User: Which surface does this two-helix minibinder cover on its target, a MarR-family transcriptional regulator from Paenibacillus?

Target: MGTLTFSIEKVILNYIVKLLTKWRGTDRMDQLQEENLPSIDSKQDALQEYLLHLPLPNTAFFIMVEATANLVAVSEKYWQSKGLNGARIRVLVEIAKDGGTMLPSVLAEKIGVTKANISLLLTPLERDGYIARAEHARDGRKTVISITDAGRTLLSGHLPGNREAVARQMDKLDEQEQHQLIILLQKLNMS

Starting binder: GREQFEREYEAALEGSGQAFEDFVEAIRSGASDEEVRKAFNNWYTVAQALKAASRDLIEEIKRE

Predicted complex (target, then binder):
Amino acid sequence: MGTLTFSIEKVILNYIVKLLTKWRGTDRMDQLQEENLPSIDSKQDALQEYLLHLPLPNTAFFIMVEATANLVAVSEKYWQSKGLNGARIRVLVEIAKDGGTMLPSVLAEKIGVTKANISLLLTPLERDGYIARAEHARDGRKTVISITDAGRTLLSGHLPGNREAVARQMDKLDEQEQHQLIILLQKLNMS
Amino acid sequence: GREQFEREYEAALEGSGQAFEDFVEAIRSGASDEEVRKAFNNWYTVAQALKAASRDLIEEIKRE
């Protein structure tokens, strides 16, 4: 299992621990005891029983998380095989999609990192010549990030291969199943 | 040189550690689902930055 899969499993485990802690200290604990739950002295057995009998929504959630982790791993293995990194490539893609230039604060929002952390992705890209910094045309105190010709060449050379590698995994679902999956995931993402 | 790659690695290590602590605190404090999701995404992305910085440093050492 890769670092991503390990991290997701830790998140799930910590969430379950939080639920069990809350279960111990609420009226829900009394209700669950009436349902013939194992004794407190069998805490390991109680945790195992809870995990083995997850309700349908929780089962669907965990399967979706694991499937997502596996697909991301395929994409990352492609980038790794080329000596690249998917997070850095995603930065280049977002800049290119926005016409080749972007404010760092806008980029941080699109990537989903804090303003403080976007520099962790930008510095290596600038070092390698894939982006350049420039002063903002209308506000010289602001910096814009621009993708370079080298950065565009990197994307055009490798994005098709990455997308094909991911698409091959999606071929486990037929076209109708893929459309239904999109609809269902969009429904889950609605606020 | 190696010195730049070491600085990049150390910055990513510090950022990843802070992002992890922020994510755990979001869960522990009972933050909204949106806040927990944002904290997770931040930590996940910074962890990938750390992995890349580690690889860059190792490759630079091999070149020397």

Model: A mostly helical patch, including the target's Arg88, Leu120, Leu121 and Arg127, plus the loop from Gly112 to Thr114. All structures and binding effects here are computed, not measured.

User: Take tyrosine in place of the binder's Arg28, which has no steady contact, and valine in place of Ala49, which rests on the target's Leu121. What is the net effect?

Model: A large predicted loss, with no reliable pose. Valine may crowd the leucine, but either swap could be responsible.

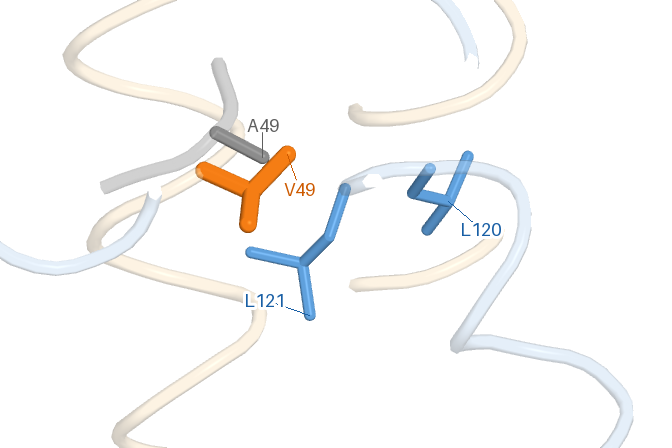
Valine in place of Ala49 near Leu120 and Leu121, with the old side chain gray, the new one orange and target residues blue. These views use one predicted model apiece and draw its polar contacts as dashes; some don't hold up in repeat predictions, and the text doesn't count them.

User: Does tyrosine in place of Phe5, with glutamate in place of Ala52, reduce affinity? The old residues touch the target's Arg127, and its Asn85 and Arg88, respectively.

Model: Yes, sharply, in the prediction, and no dependable pose emerges. Position 52 may lack room for glutamate, though that swap is not isolated.

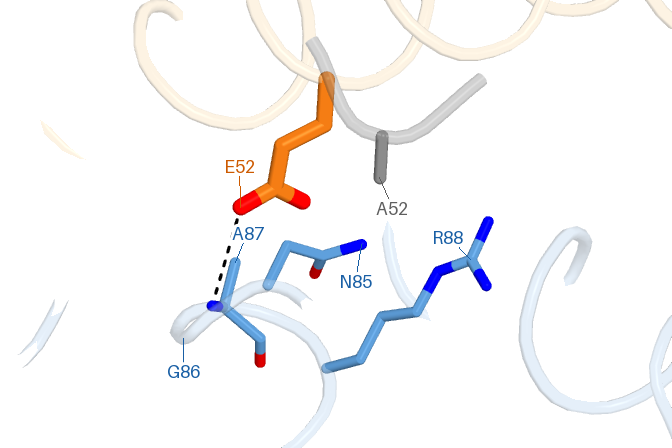
Glutamate in place of Ala52, near the target's Asn85 and Arg88.

User: Asp56 forms salt bridges with the target's Arg88 and Arg127. How would asparagine in its place fare?

Model: Likely far worse, with no trustworthy pose. Asparagine is similar in size but neutral, suggesting that these arginines need a negative partner.

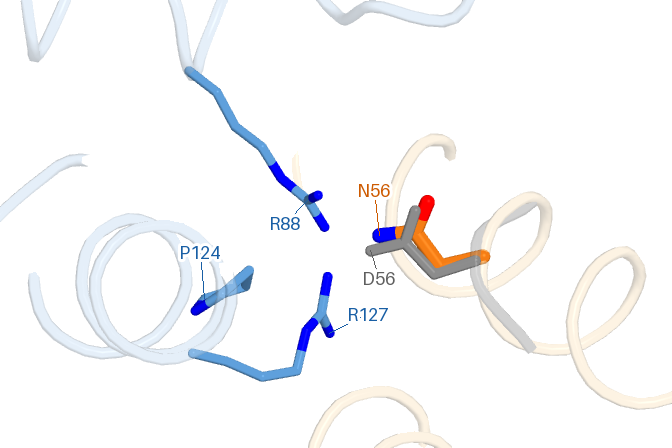
Asparagine in place of Asp56, overlaid on the starting pose beside the target's Arg88 and Arg127.

User: Asn41 hydrogen-bonds to the target's backbone at Ile111 and Gly112. Tell me what methionine in its place does.

Model: It raises predicted affinity, and this mutant replaces the starting design as the incumbent. The pose shifts and methionine only grazes Gly112. The hydrogen bonds seem dispensable, but the contacts don't explain the gain.

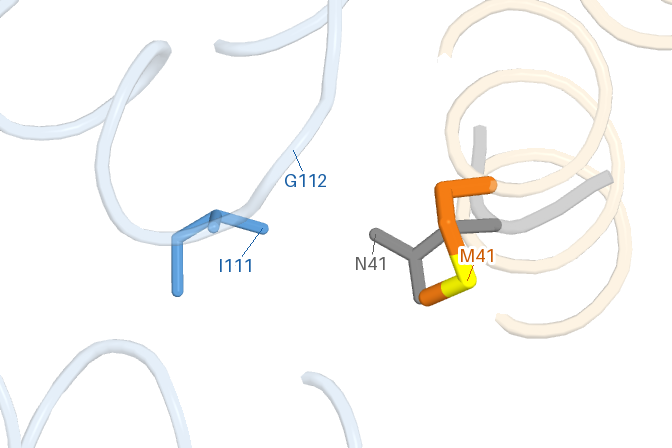
Methionine in place of Asn41, by the target's Ile111 and Gly112.

User: Characterise glutamate in place of Gly30, a loop residue without steady contacts, plus serine in place of Asn42, which touches the target's Val113 and hydrogen-bonds to Gly112, Thr114 and Asn117.

Model: Predicted binding is badly impaired, leaving no credible pose. Serine may be too short to sustain that network, or the binder's loop may need glycine's flexibility.

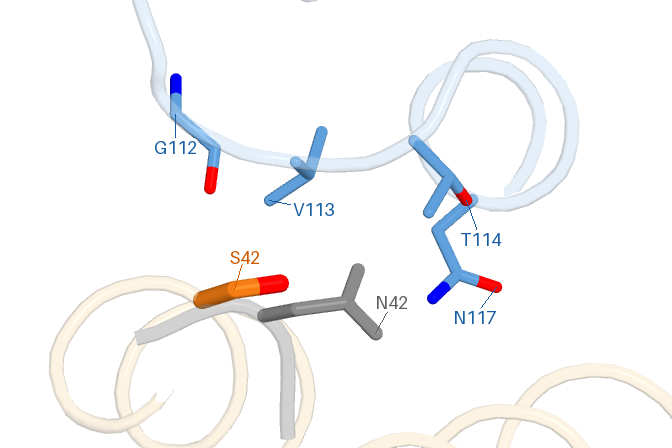
Serine in place of Asn42, beside the target's Gly112 to Thr114 and Asn117.

User: What is the net effect of arginine in place of Tyr44, which touches the target's Ile8, and tryptophan in place of Thr45, which touches Val113?

Model: A predicted gain, and both swaps carry forward. Arg44 finds no steady partner, whereas Trp45 nestles among the target's Ala87, Arg90, Val91, Ile111, Val113 and Leu121 and hydrogen-bonds to Ile111's backbone. Filling this largely hydrophobic pocket plausibly drives the gain, though the swaps come together.

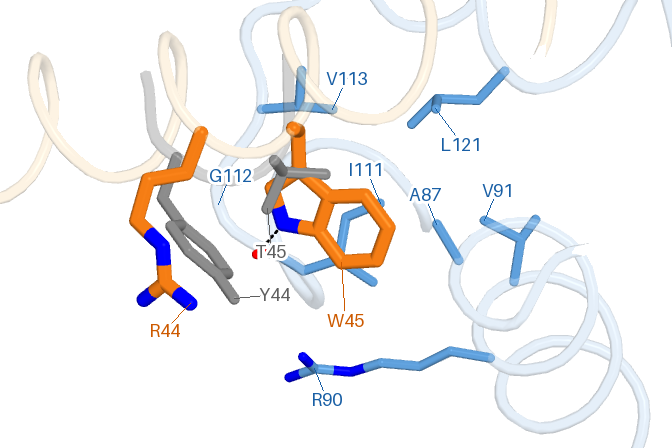
Tryptophan in place of Thr45 and arginine in place of Tyr44, with the target's Val91, Ile111, Val113 and Leu121.

User: Do tyrosines in place of Phe5 and Glu8, with glycine in place of Ala52, reduce affinity? Phe5 touches the target's Arg127, Glu8 salt-bridges to it and touches Thr123, and Ala52 meets Asn85.

Model: No, predicted affinity is about the same, so the incumbent stays. In a shifted pose, Tyr5 keeps Arg127, while Tyr8 lies against the target's Leu120, Thr123 and Pro124 and hydrogen-bonds to Leu120's backbone. Gly52's backbone bonds to Arg88. These contacts may offset the lost salt bridge.

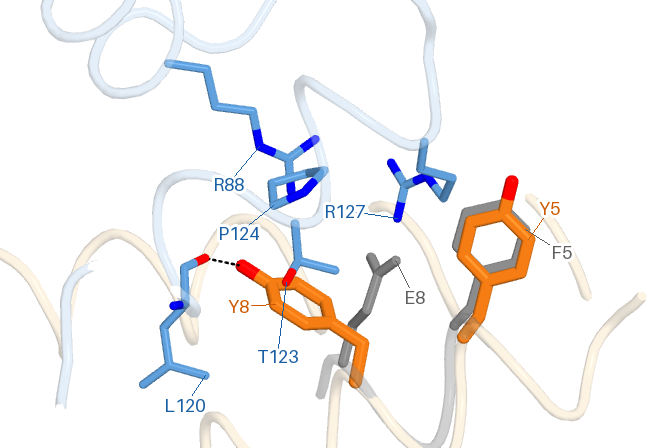
Tyrosines in place of Glu8 and Phe5, near the target's Leu120, Thr123, Pro124 and Arg127.

User: How would tyrosine in place of Ala19, methionine in place of Phe20 and glutamate in place of Arg37 fare? Ala19 has no steady contact; the others brush the target's Ile8 and Tyr15, respectively.

Model: Likely far worse than the incumbent, with no convincing pose. Such faint contacts don't explain it; the binder's own packing may suffer.

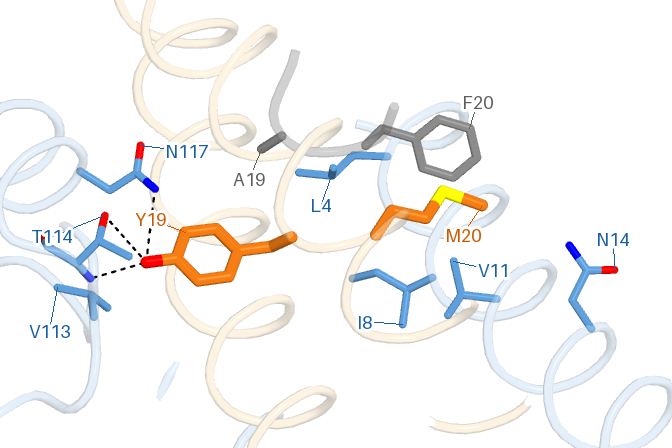
Methionine in place of Phe20 and tyrosine in place of Ala19, with the target's Ile8, Val11 and Asn14.

User: Tell me what tyrosine in place of Phe5, against the target's Arg127, does alongside aspartate in place of Glu35, which lacks steady contacts.

Model: Predicted affinity is essentially unchanged, and neither swap is kept. The pose moves, but Tyr5 still meets Arg127 and Asp35 stays unengaged. Either aromatic ring seems to suit that arginine.

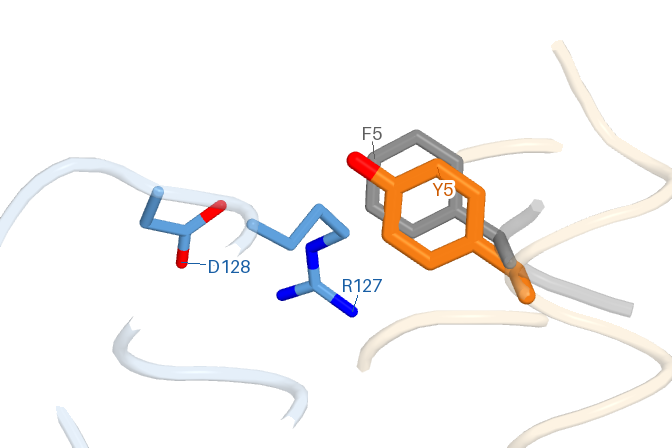
Tyrosine in place of Phe5, beside the target's Arg127 and Asp128.

User: Characterise isoleucines in place of Arg37 and Ala49, with asparagine in place of Lys51. Ala49 now rests on the target's Leu120; Arg37 grazes Tyr15, and Lys51 grazes Gln80.

Model: Severely impaired binding is predicted, without a reliable pose. A branched residue at 49 again accompanies a loss, hinting at crowding, but the other swaps may contribute.

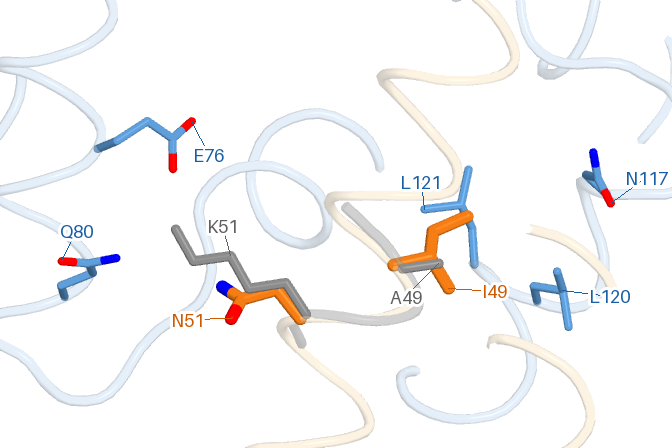
Isoleucine in place of Ala49 and asparagine in place of Lys51, near the target's Gln80, Leu120 and Leu121.

User: What is the net effect of leucine in place of Ile27, which brushes the target's Val11 and Tyr15, and phenylalanine in place of Asn42, which bonds to its loop and Asn117?

Model: A large predicted loss, and the pose is unresolved. Phenylalanine cannot make asparagine's side-chain hydrogen bonds. That fits the serine result, although neither mutant isolates position 42.

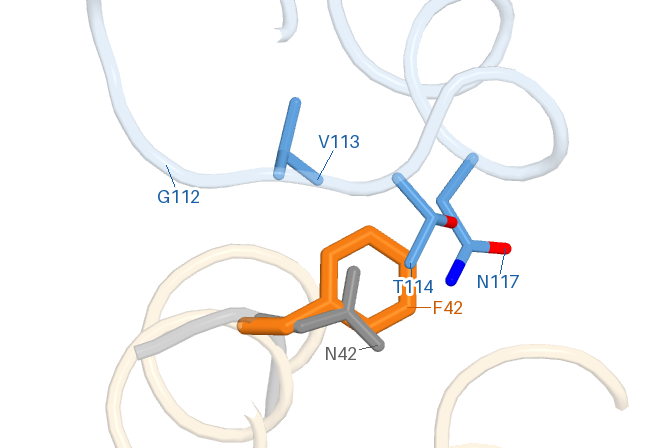
Phenylalanine in place of Asn42, overlaid on the incumbent's pose by the target's Thr114 and Asn117.

User: Does tyrosine in place of Glu8, on its own, reduce affinity? The glutamate touches the target's Thr123 and pairs with Arg127.

Model: Yes, the predicted drop is steep, with no dependable pose. Losing the salt bridge probably hurts. Since Tyr8 is tolerated alongside Tyr5 and Gly52, those companions may compensate.

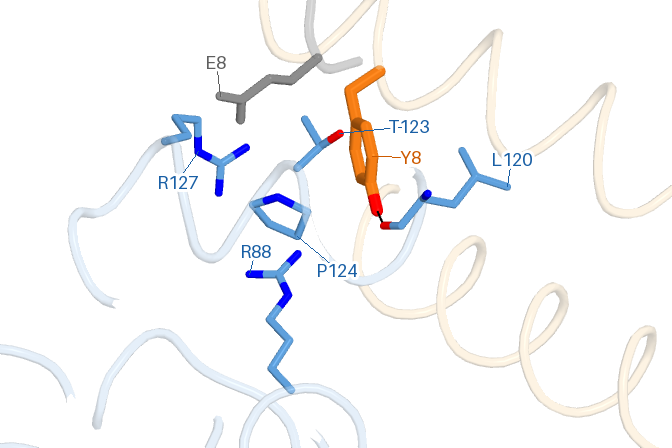
Tyrosine in place of Glu8, near the target's Thr123, Pro124 and Arg127.

User: How would tyrosine in place of Phe23, glutamate in place of Gln48 and glycine in place of Ala52 fare? Phe23 has no steady contact, Gln48 touches the target's Ala87, and Ala52 touches Asn85.

Model: Likely better, and all three join the incumbent. Tyr23 has no steady partner, Glu48 keeps Ala87, and Gly52's backbone hydrogen-bonds to the target's Arg88. The pose shifts, pairing the binder's Lys51 with the target's Glu76. Glycine may permit a closer approach, but no swap earns sole credit.

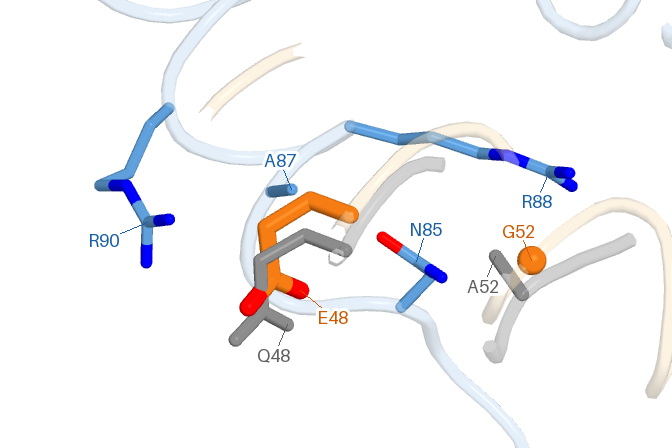
Glutamate in place of Gln48 and glycine in place of Ala52, by the target's Asn85, Ala87 and Arg88.

User: Tell me what tyrosine in place of Phe5, on the target's Arg127, does with glutamate in place of Lys51, now salt-bridged to Glu76.

Model: The pair raises predicted affinity and is kept. Tyr5 holds Arg127, Glu51 only skims the target's Gly2, and the binder's Ile27 gains contact with Val17. The salt bridge appears expendable, though these contacts leave the gain largely unexplained.

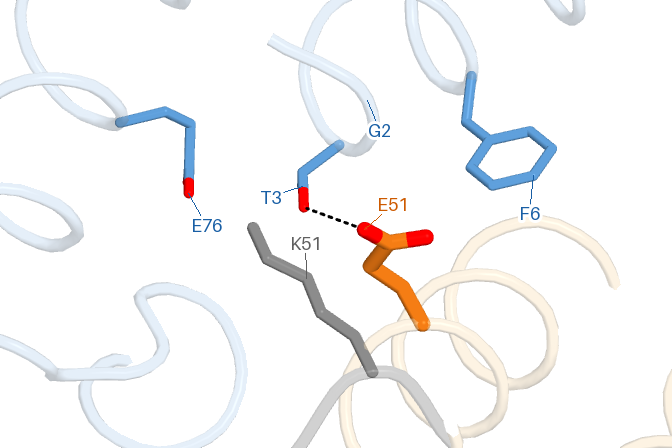
Glutamate in place of Lys51, near the target's Gly2 and Glu76.

User: Characterise leucine in place of Ile27, which lies against the target's Val17, Lys18 and Thr21, with isoleucine in place of Ala49, on Leu120.

Model: Predicted binding is greatly impaired, so the incumbent stands. Ile49 reaches the target's Leu120 and Leu121, but the pose shifts. The binder's Leu27, Phe40, Trp43 and Val46 lose contacts, and Glu48 nears the like-charged target Glu76. Bulk at 49 may pry the surfaces apart, though Leu27 could share the blame.

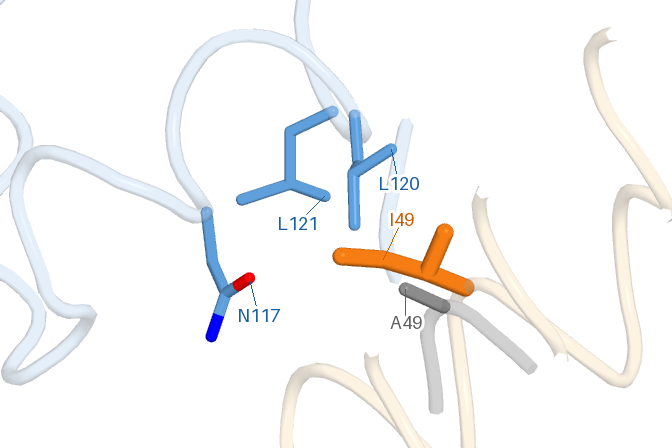
Isoleucine in place of Ala49, by the target's Asn117, Leu120 and Leu121.

User: Which design comes out best, and what does this target want?

Model: The incumbent, predicted to bind far better than the start: GREQYEREYEAALEGSGQAFEDYVEAIRSGASDEEVRKAFMNWRWVAEALEGASRDLIEEIKRE

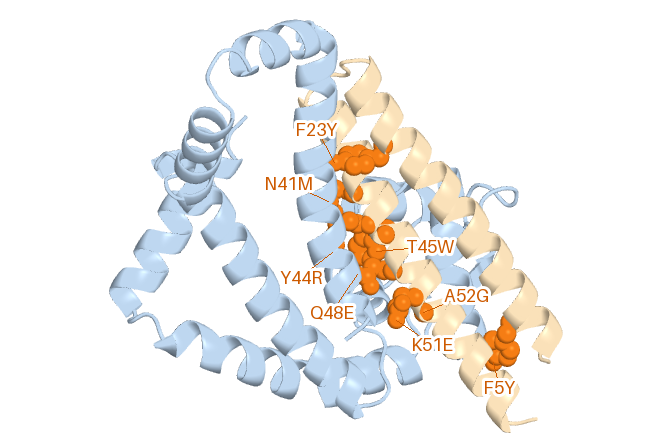
The final complex, target pale blue and binder pale orange, with changed side chains as orange spheres.

The predictions favor acidic binder residues at 8 and 56 for the target's Arg127 and Arg88, and an aromatic ring at 5. They favor tryptophan in the pocket at 45, asparagine at 42 and methionine at 41 along the target's loop, and small residues at 49 and 52. In the final model, the binder's Tyr23 also hydrogen-bonds to Asn14, while Ile27, Phe40, Trp43 and Arg44 cover the target's Lys10 to Thr21 stretch.

They argue against neutralising Asp56 or replacing Glu8 with tyrosine alone. Less certainly, since other swaps are always present, they disfavor replacing Asn42 or Ile27, branching at 49, and glutamate at 52.